# Mutating a minibinder against limonene-1,2-epoxide hydrolase

The target was bacterial limonene-1,2-epoxide hydrolase.

Target sequence: MTDPDAVVRALCQAWSTPDPDAIAAYFAEDAVYHNIPMEPVVGRTAIREFVAGFLTTFEAIDFEIHHQVAADGVVMNERTDTMRGKDGRATPLPVMGVFEVRDGLITAWRDYFDMAAVTAAFAPPE

Starting binder sequence: GPVRQRLRFVVHKGRMFLVIEEEDLDTGEIVWVLFFANLRTGERERRVLPTEAEAKAEIERVVREQ

All structures and binding effects described here were inferred by computation, and none was measured.

## 1. A37V/R46K

The starting binder served as the first working design. Its A37, on strand 3, rested against target T57, and its R46, on strand 4, against target P124. Judged against that design, the A37V/R46K mutant's predicted hold on the target was neither firmer nor looser, and the mutations were not kept. V37 and K46 met the same partners, suggesting that both sites tolerated a modest change of shape.

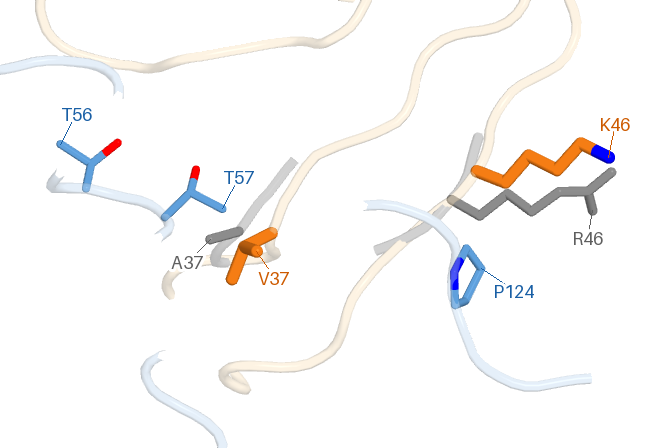
A37V/R46K near target T56, T57 and P124, with old side chains in gray, new ones in orange and target residues in blue. Throughout, dashed lines are the polar contacts of just the one model drawn; the text follows the consensus of the predictions, so the two can differ.

## 2. L18A/R44G

Binder L18, on strand 2, contacted target T119 and F122. Binder R44, on strand 4, formed a salt bridge with target D87, hydrogen-bonded to the A121 backbone, and lay against R89, A123 and P124. The binding prediction for L18A/R44G was a large loss, and the pair was dropped. The mutant could not be placed reliably on the target. Stripping away nonpolar packing and polar bonds together probably removed too much, though their costs could not be separated.

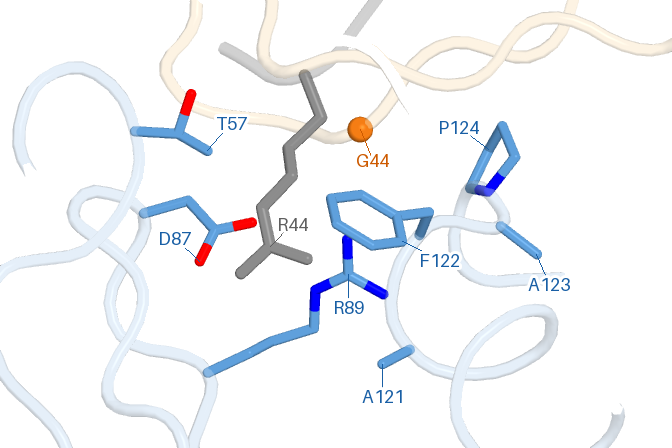
R44G among target D87, R89, A121, A123 and P124.

## 3. V11F/A37V

Binder V11, on strand 1, only grazed target E49 and F50, while binder A37 sat against target T57. With V11F/A37V, modelled binding went down, so the working design stood. No dependable bound arrangement emerged. Since A37V had been tolerated alongside R46K, suspicion fell on the bulky phenylalanine, which may have crowded the target helix, but it was not tested alone.

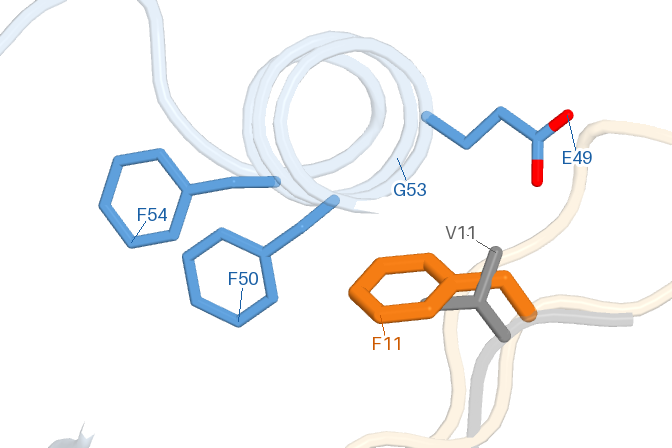
V11F beside target E49, F50, G53 and F54.

## 4. M16S

Binder M16 reached from strand 2 into a patch formed by target F50, G53, F54 and F122. M16S was predicted to make a worse binder and was discarded. Its position on the target was uncertain. Serine is short and polar, so it probably could not cover the aromatic rings as methionine had.

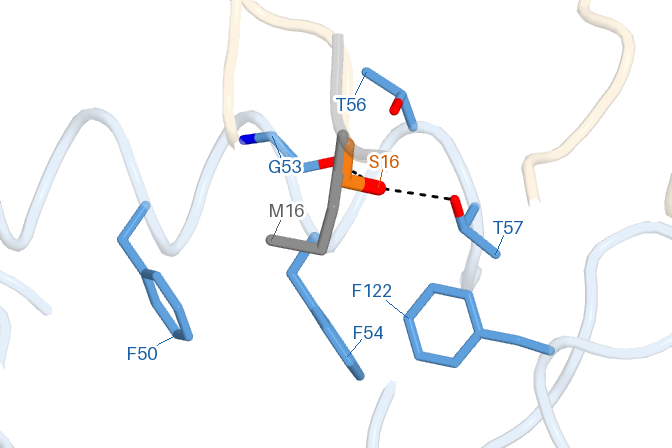
M16S facing target F50, G53, F54 and F122.

## 5. M16I/R44H

Binder M16 occupied that same aromatic patch, while binder R44 paired with target D87 but also lay near the like charge of target R89. The M16I/R44H mutant's predicted affinity increased greatly, and it became the working design.

I16 kept methionine's partners. H44 gave up the salt bridge, packed against target F58, D87 and F122, and hydrogen-bonded to R89 and the backbones of A121 and F122. A mostly neutral histidine plausibly turned repulsion into attraction, and the less flexible isoleucine may have paid less to settle into the patch. Neither mutation could be credited alone.

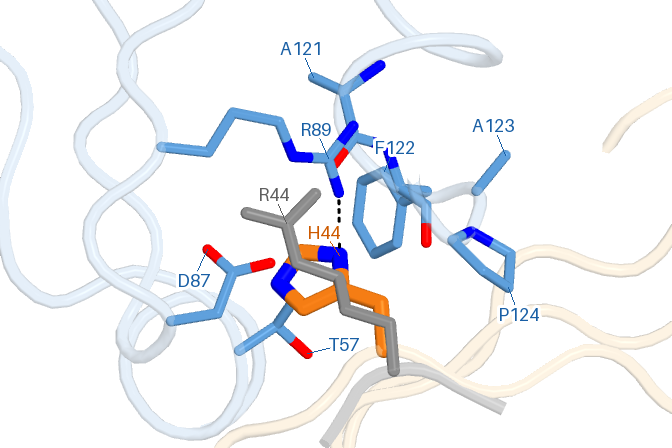
R44H among target D87, R89, A121 and F122.

## 6. F35D/A37Q

On strand 3, binder F35 covered target T119, F122, A123 and P124, and binder A37 touched target T57. According to the prediction, F35D/A37Q severely impaired recognition of the target, and it was set aside. No trustworthy complex was obtained. A carboxylate is costly to bury against a largely nonpolar surface, which offered a likely explanation, although glutamine may also have fitted poorly.

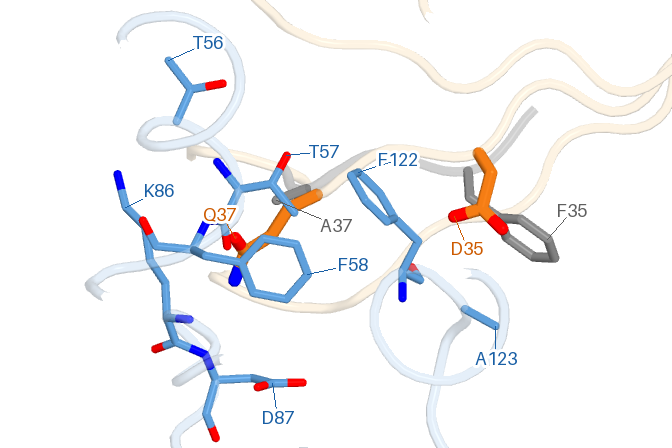
F35D/A37Q overlaid on the working design's pose, near target T56, T57, F122 and A123.

## 7. F35Y

This mutation added a hydroxyl to binder F35, the ring lying across target T119, F122, A123 and P124. Compared with the working design, the mutant's computed grip was about as firm, and F35 stayed. Y35 reached the same target residues. The ring apparently did the work, with the hydroxyl accommodated but adding little.

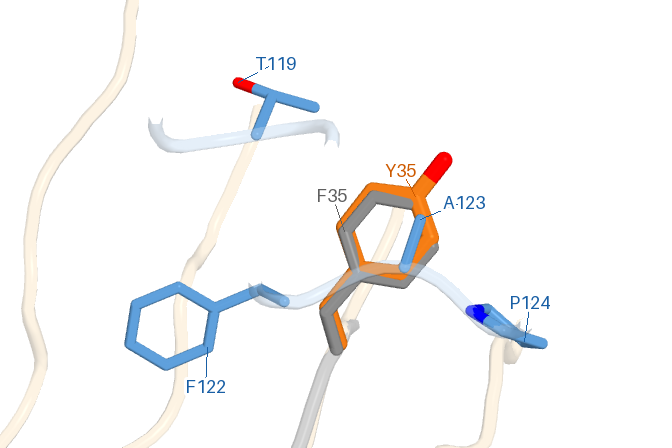
F35Y against target T119, F122, A123 and P124.

## 8. G14K/R15M

Binder G14, in a loop, brushed target A52, G53 and T56, and binder R15, opening strand 2, lightly met target G53 and T56. The computed verdict on G14K/R15M was a heavy loss of binding, and neither mutation was retained. The mutant had no well-defined placement. Such faint original contacts hardly explained the loss, but glycine can adopt backbone angles that other residues resist, and the loop may have needed them.

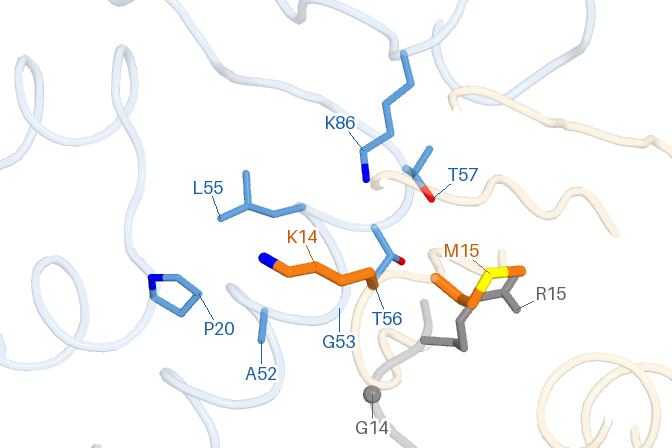
G14K/R15M overlaid on the working design's pose, near target A52, G53 and T56.

## 9. L18K/F35N

Binder L18 lay against target M115, T119 and F122, and binder F35 against target T119, F122, A123 and P124. With L18K/F35N, predicted binding fell far below that of the working design, which remained unchanged. New contacts could not be assigned with confidence. Charged and polar groups had replaced hydrophobic neighbors of target F122, probably making this surface better suited to water than to the target.

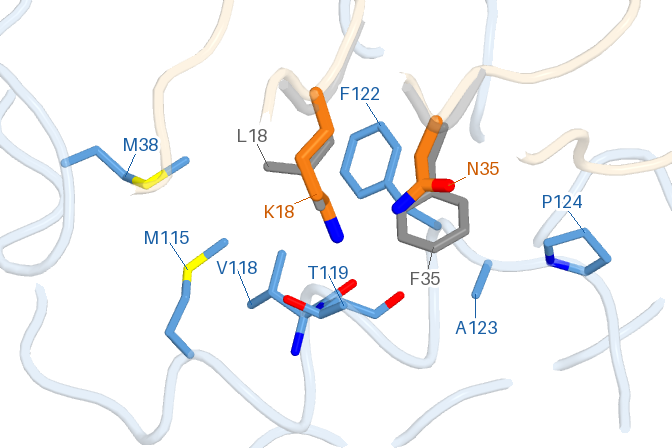
L18K/F35N overlaid on the working design's pose, near target M115, T119, F122 and P124.

## 10. L39F

Binder L39, in the loop after strand 3, leaned on target T56. L39F came out of the calculation as a probably weaker binder and was rejected. F39 made no consistent contact with the target. The larger, stiffer ring seemed unable to take leucine's place beside the small threonine, so its extra hydrophobic surface went unused.

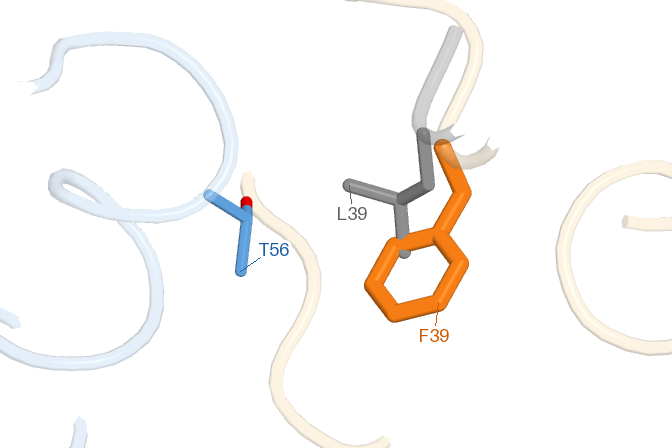
L39F near target T56.

## 11. G14Q/R15T

Binder G14 and R15 both skimmed target G53 and T56, with the glycine also approaching target A52. The G14Q/R15T mutant's expected affinity decreased sharply, and it went no further. Its binding mode was unresolved. As in mutant 8, the loop had lost its glycine, which supported a role for backbone geometry, though position 15 had changed both times too.

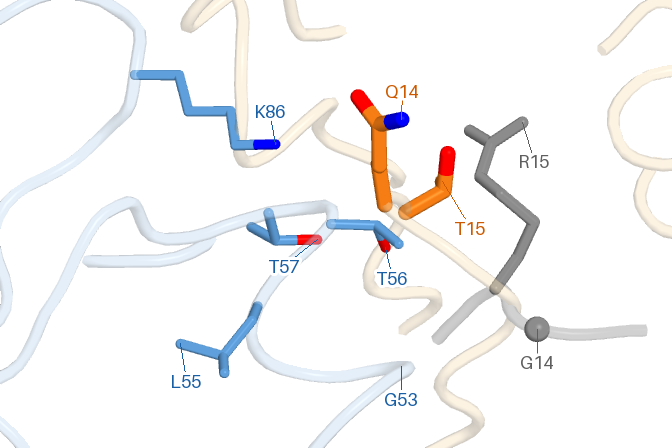
G14Q/R15T overlaid on the working design's pose, near target G53, L55 and T56.

## 12. L39Q

Binder L39 packed against target T56, but its side chain could form no hydrogen bond. In the model, L39Q enhanced recognition of the target, and it joined M16I/R44H in the working design. Q39 hydrogen-bonded to the backbone of target T56, and the backbone of binder I16 gained a hydrogen bond to that same threonine. Taken with L39F, this suggested that the site rewarded a flexible polar partner more than hydrophobic bulk.

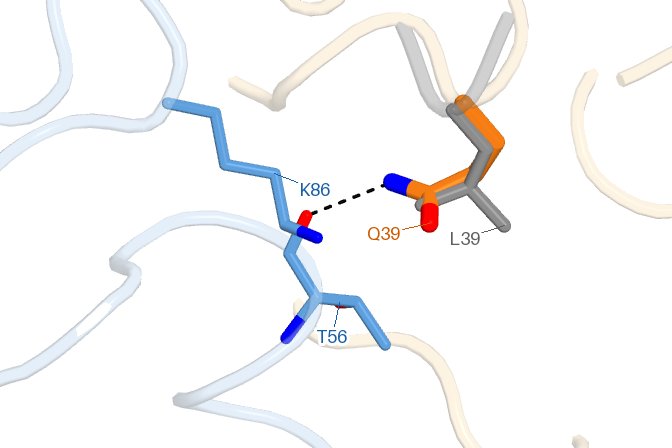
L39Q near target T56 and K86.

## 13. H44L

Binder H44 nestled against target D87 and F122, hydrogen-bonding to target R89 and the A121 and F122 backbones. Relative to the working design, the H44L mutant's modelled hold was much looser, so histidine stayed.

L44 touched target F122, A123 and P124 but made none of those hydrogen bonds. Elsewhere, binder L7 lost target M38, binder L18 lost target M115, and binder I16 lost its backbone bond to target T56. Histidine's polar contacts therefore probably helped seat the whole sheet.

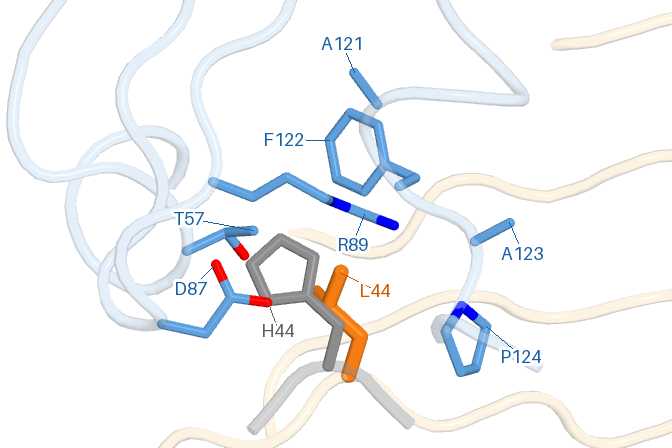
H44L among target D87, R89, F122, A123 and P124.

## 14. L18Y/F35W

Binder L18 and F35 shared target T119 and F122, the leucine also reaching target M115 and the phenylalanine target A123 and P124. The prediction for L18Y/F35W was a large loss of binding, and the mutant was abandoned. It found no convincing fit on the target. Enlarging both side chains may have overfilled the space around target F122, though either mutation could have been responsible.

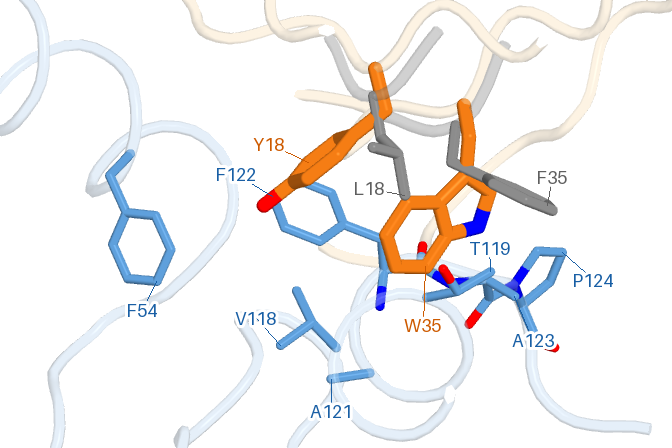
L18Y/F35W overlaid on the working design's pose, near target T119, F122, A123 and P124.

## 15. F35Y/R46A

Binder F35 spanned target T119, F122, A123 and P124, and binder R46 also met that proline. With F35Y/R46A, computed binding stayed level with the working design, and the pair was not adopted. Y35 preserved the ring's contacts, and even the short A46 still touched target P124. In line with mutant 1, arginine seemed dispensable at position 46.

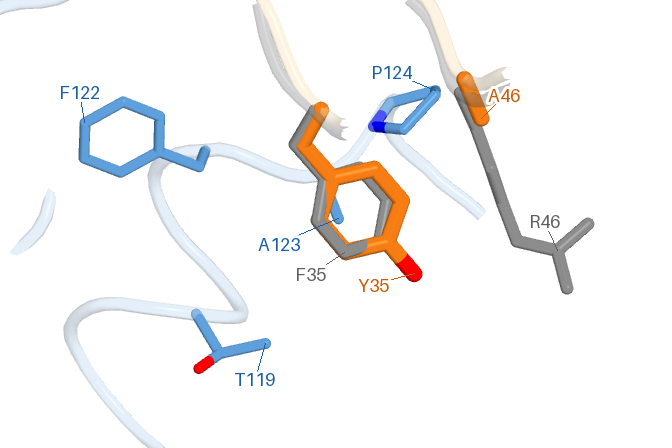
F35Y/R46A beside target T119, F122, A123 and P124.

## 16. R15L/F35Y

By now binder R15 rested on target T56, while binder F35 still covered target T119, F122, A123 and P124. R15L/F35Y was predicted to give a better binder, and both mutations entered the working design.

L15 stayed on target T56, Y35 kept the ring's partners except target T119, and binder F9 gained contact with target F54. Because F35Y had been neutral earlier, leucine was the likelier contributor, perhaps by suiting threonine's methyl group. R15L was not tested alone, however, so a joint effect remained possible.

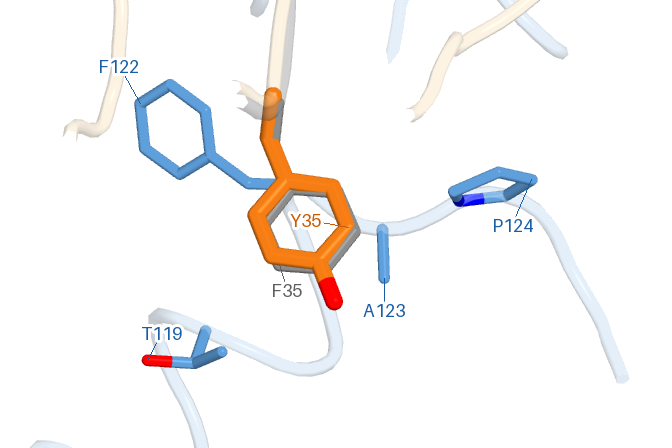
F35Y shown with target T119, F122, A123 and P124.

## 17. L15S/H44F

Binder L15 contacted target T56, and binder H44 lay against target D87 and F122 while bonding to R89 and the A121 and F122 backbones. The L15S/H44F mutant's calculated affinity dropped steeply, leaving the working design in place. The complex could not be modelled reliably. Phenylalanine lacks histidine's hydrogen-bonding nitrogens and serine offers little packing surface, so both may have contributed.

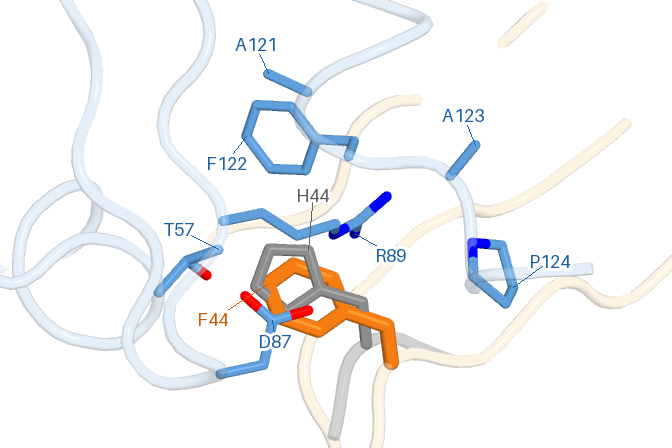
H44F among target D87, R89, A121 and F122.

## 18. H44K/E45Y

Binder H44 linked target R89 to the backbone at target A121 and F122, whereas binder E45, its neighbor on strand 4, scarcely reached target P124. By the model's account, H44K/E45Y greatly weakened recognition, and it was not carried forward.

K44 formed a salt bridge with target D87 and bonded to the A121 backbone, but brought positive charge back near target R89. Y45 remained marginal. Binder Y35 regained target T119 and the binder Q39 backbone bonded to target K86, yet binder I16 and Q39 lost their hydrogen bonds to target T56. As with arginine, the salt bridge may not have repaid the repulsion, although an effect of E45Y could not be excluded.

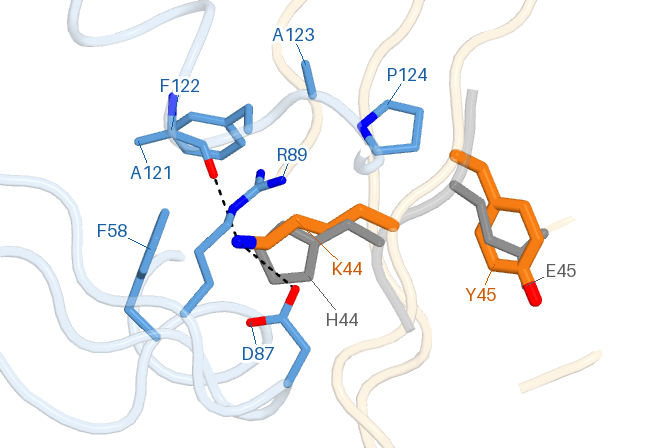
H44K/E45Y near target D87, R89, A121 and P124.

## 19. F9I/I16M

Binder F9, on strand 1, contacted target M38, F50, F54 and F122, and binder I16 contacted target F50, G53, F54 and F122. Set against the working design, the F9I/I16M mutant's predicted hold was looser, and neither mutation was kept.

M16 preserved isoleucine's contacts, but I9 no longer reached target F54. Binder L7, L18 and H44 also lost their links to target M38, M115 and R89, respectively. A less well filled aromatic patch may have shifted the binder, though the mutations' effects were not separated.

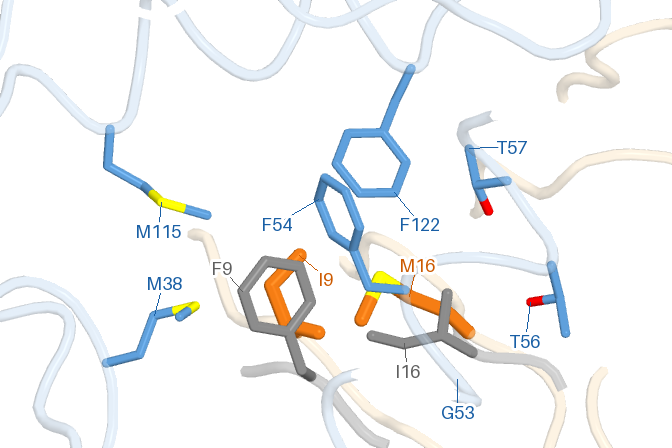
F9I/I16M facing target M38, G53, F54 and F122.

## The final design

The best design overall carried R15L/M16I/F35Y/L39Q/R44H. It was predicted to bind far better than the starting binder, and its interface was modelled with confidence.

Final binder sequence: GPVRQRLRFVVHKGLIFLVIEEEDLDTGEIVWVLYFANQRTGEHERRVLPTEAEAKAEIERVVREQ

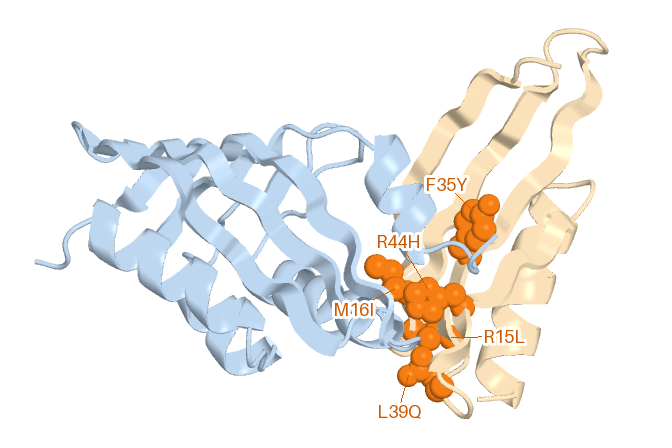
The whole final complex, with the target in pale blue, the binder in pale orange and side chains that differ from the start as orange spheres.

## What this target wanted from a binder

The predictions favored a closely fitted hydrophobic face over target M38, F50, F54, M115 and F122, supplied by binder L7, F9, I16 and L18, with phenylalanine or tyrosine at binder position 35. Mutants that put small or strongly polar side chains on this face, or enlarged positions 18 and 35 together, fared worse.

Around that face, they favored well-placed hydrogen bonds. Histidine at binder position 44 suited target R89 and the nearby backbone, whereas designs with a positive or nonpolar residue there did much worse, even with a salt bridge to target D87. Target T56 was best served by glutamine at binder position 39, where phenylalanine was unfavorable, and probably by leucine at position 15.

Binder position 46 appeared permissive, and position 37 accepted alanine or valine. More tentatively, since the evidence came from paired mutations, the predictions favored keeping glycine at binder position 14 and avoiding a bulky ring at position 11.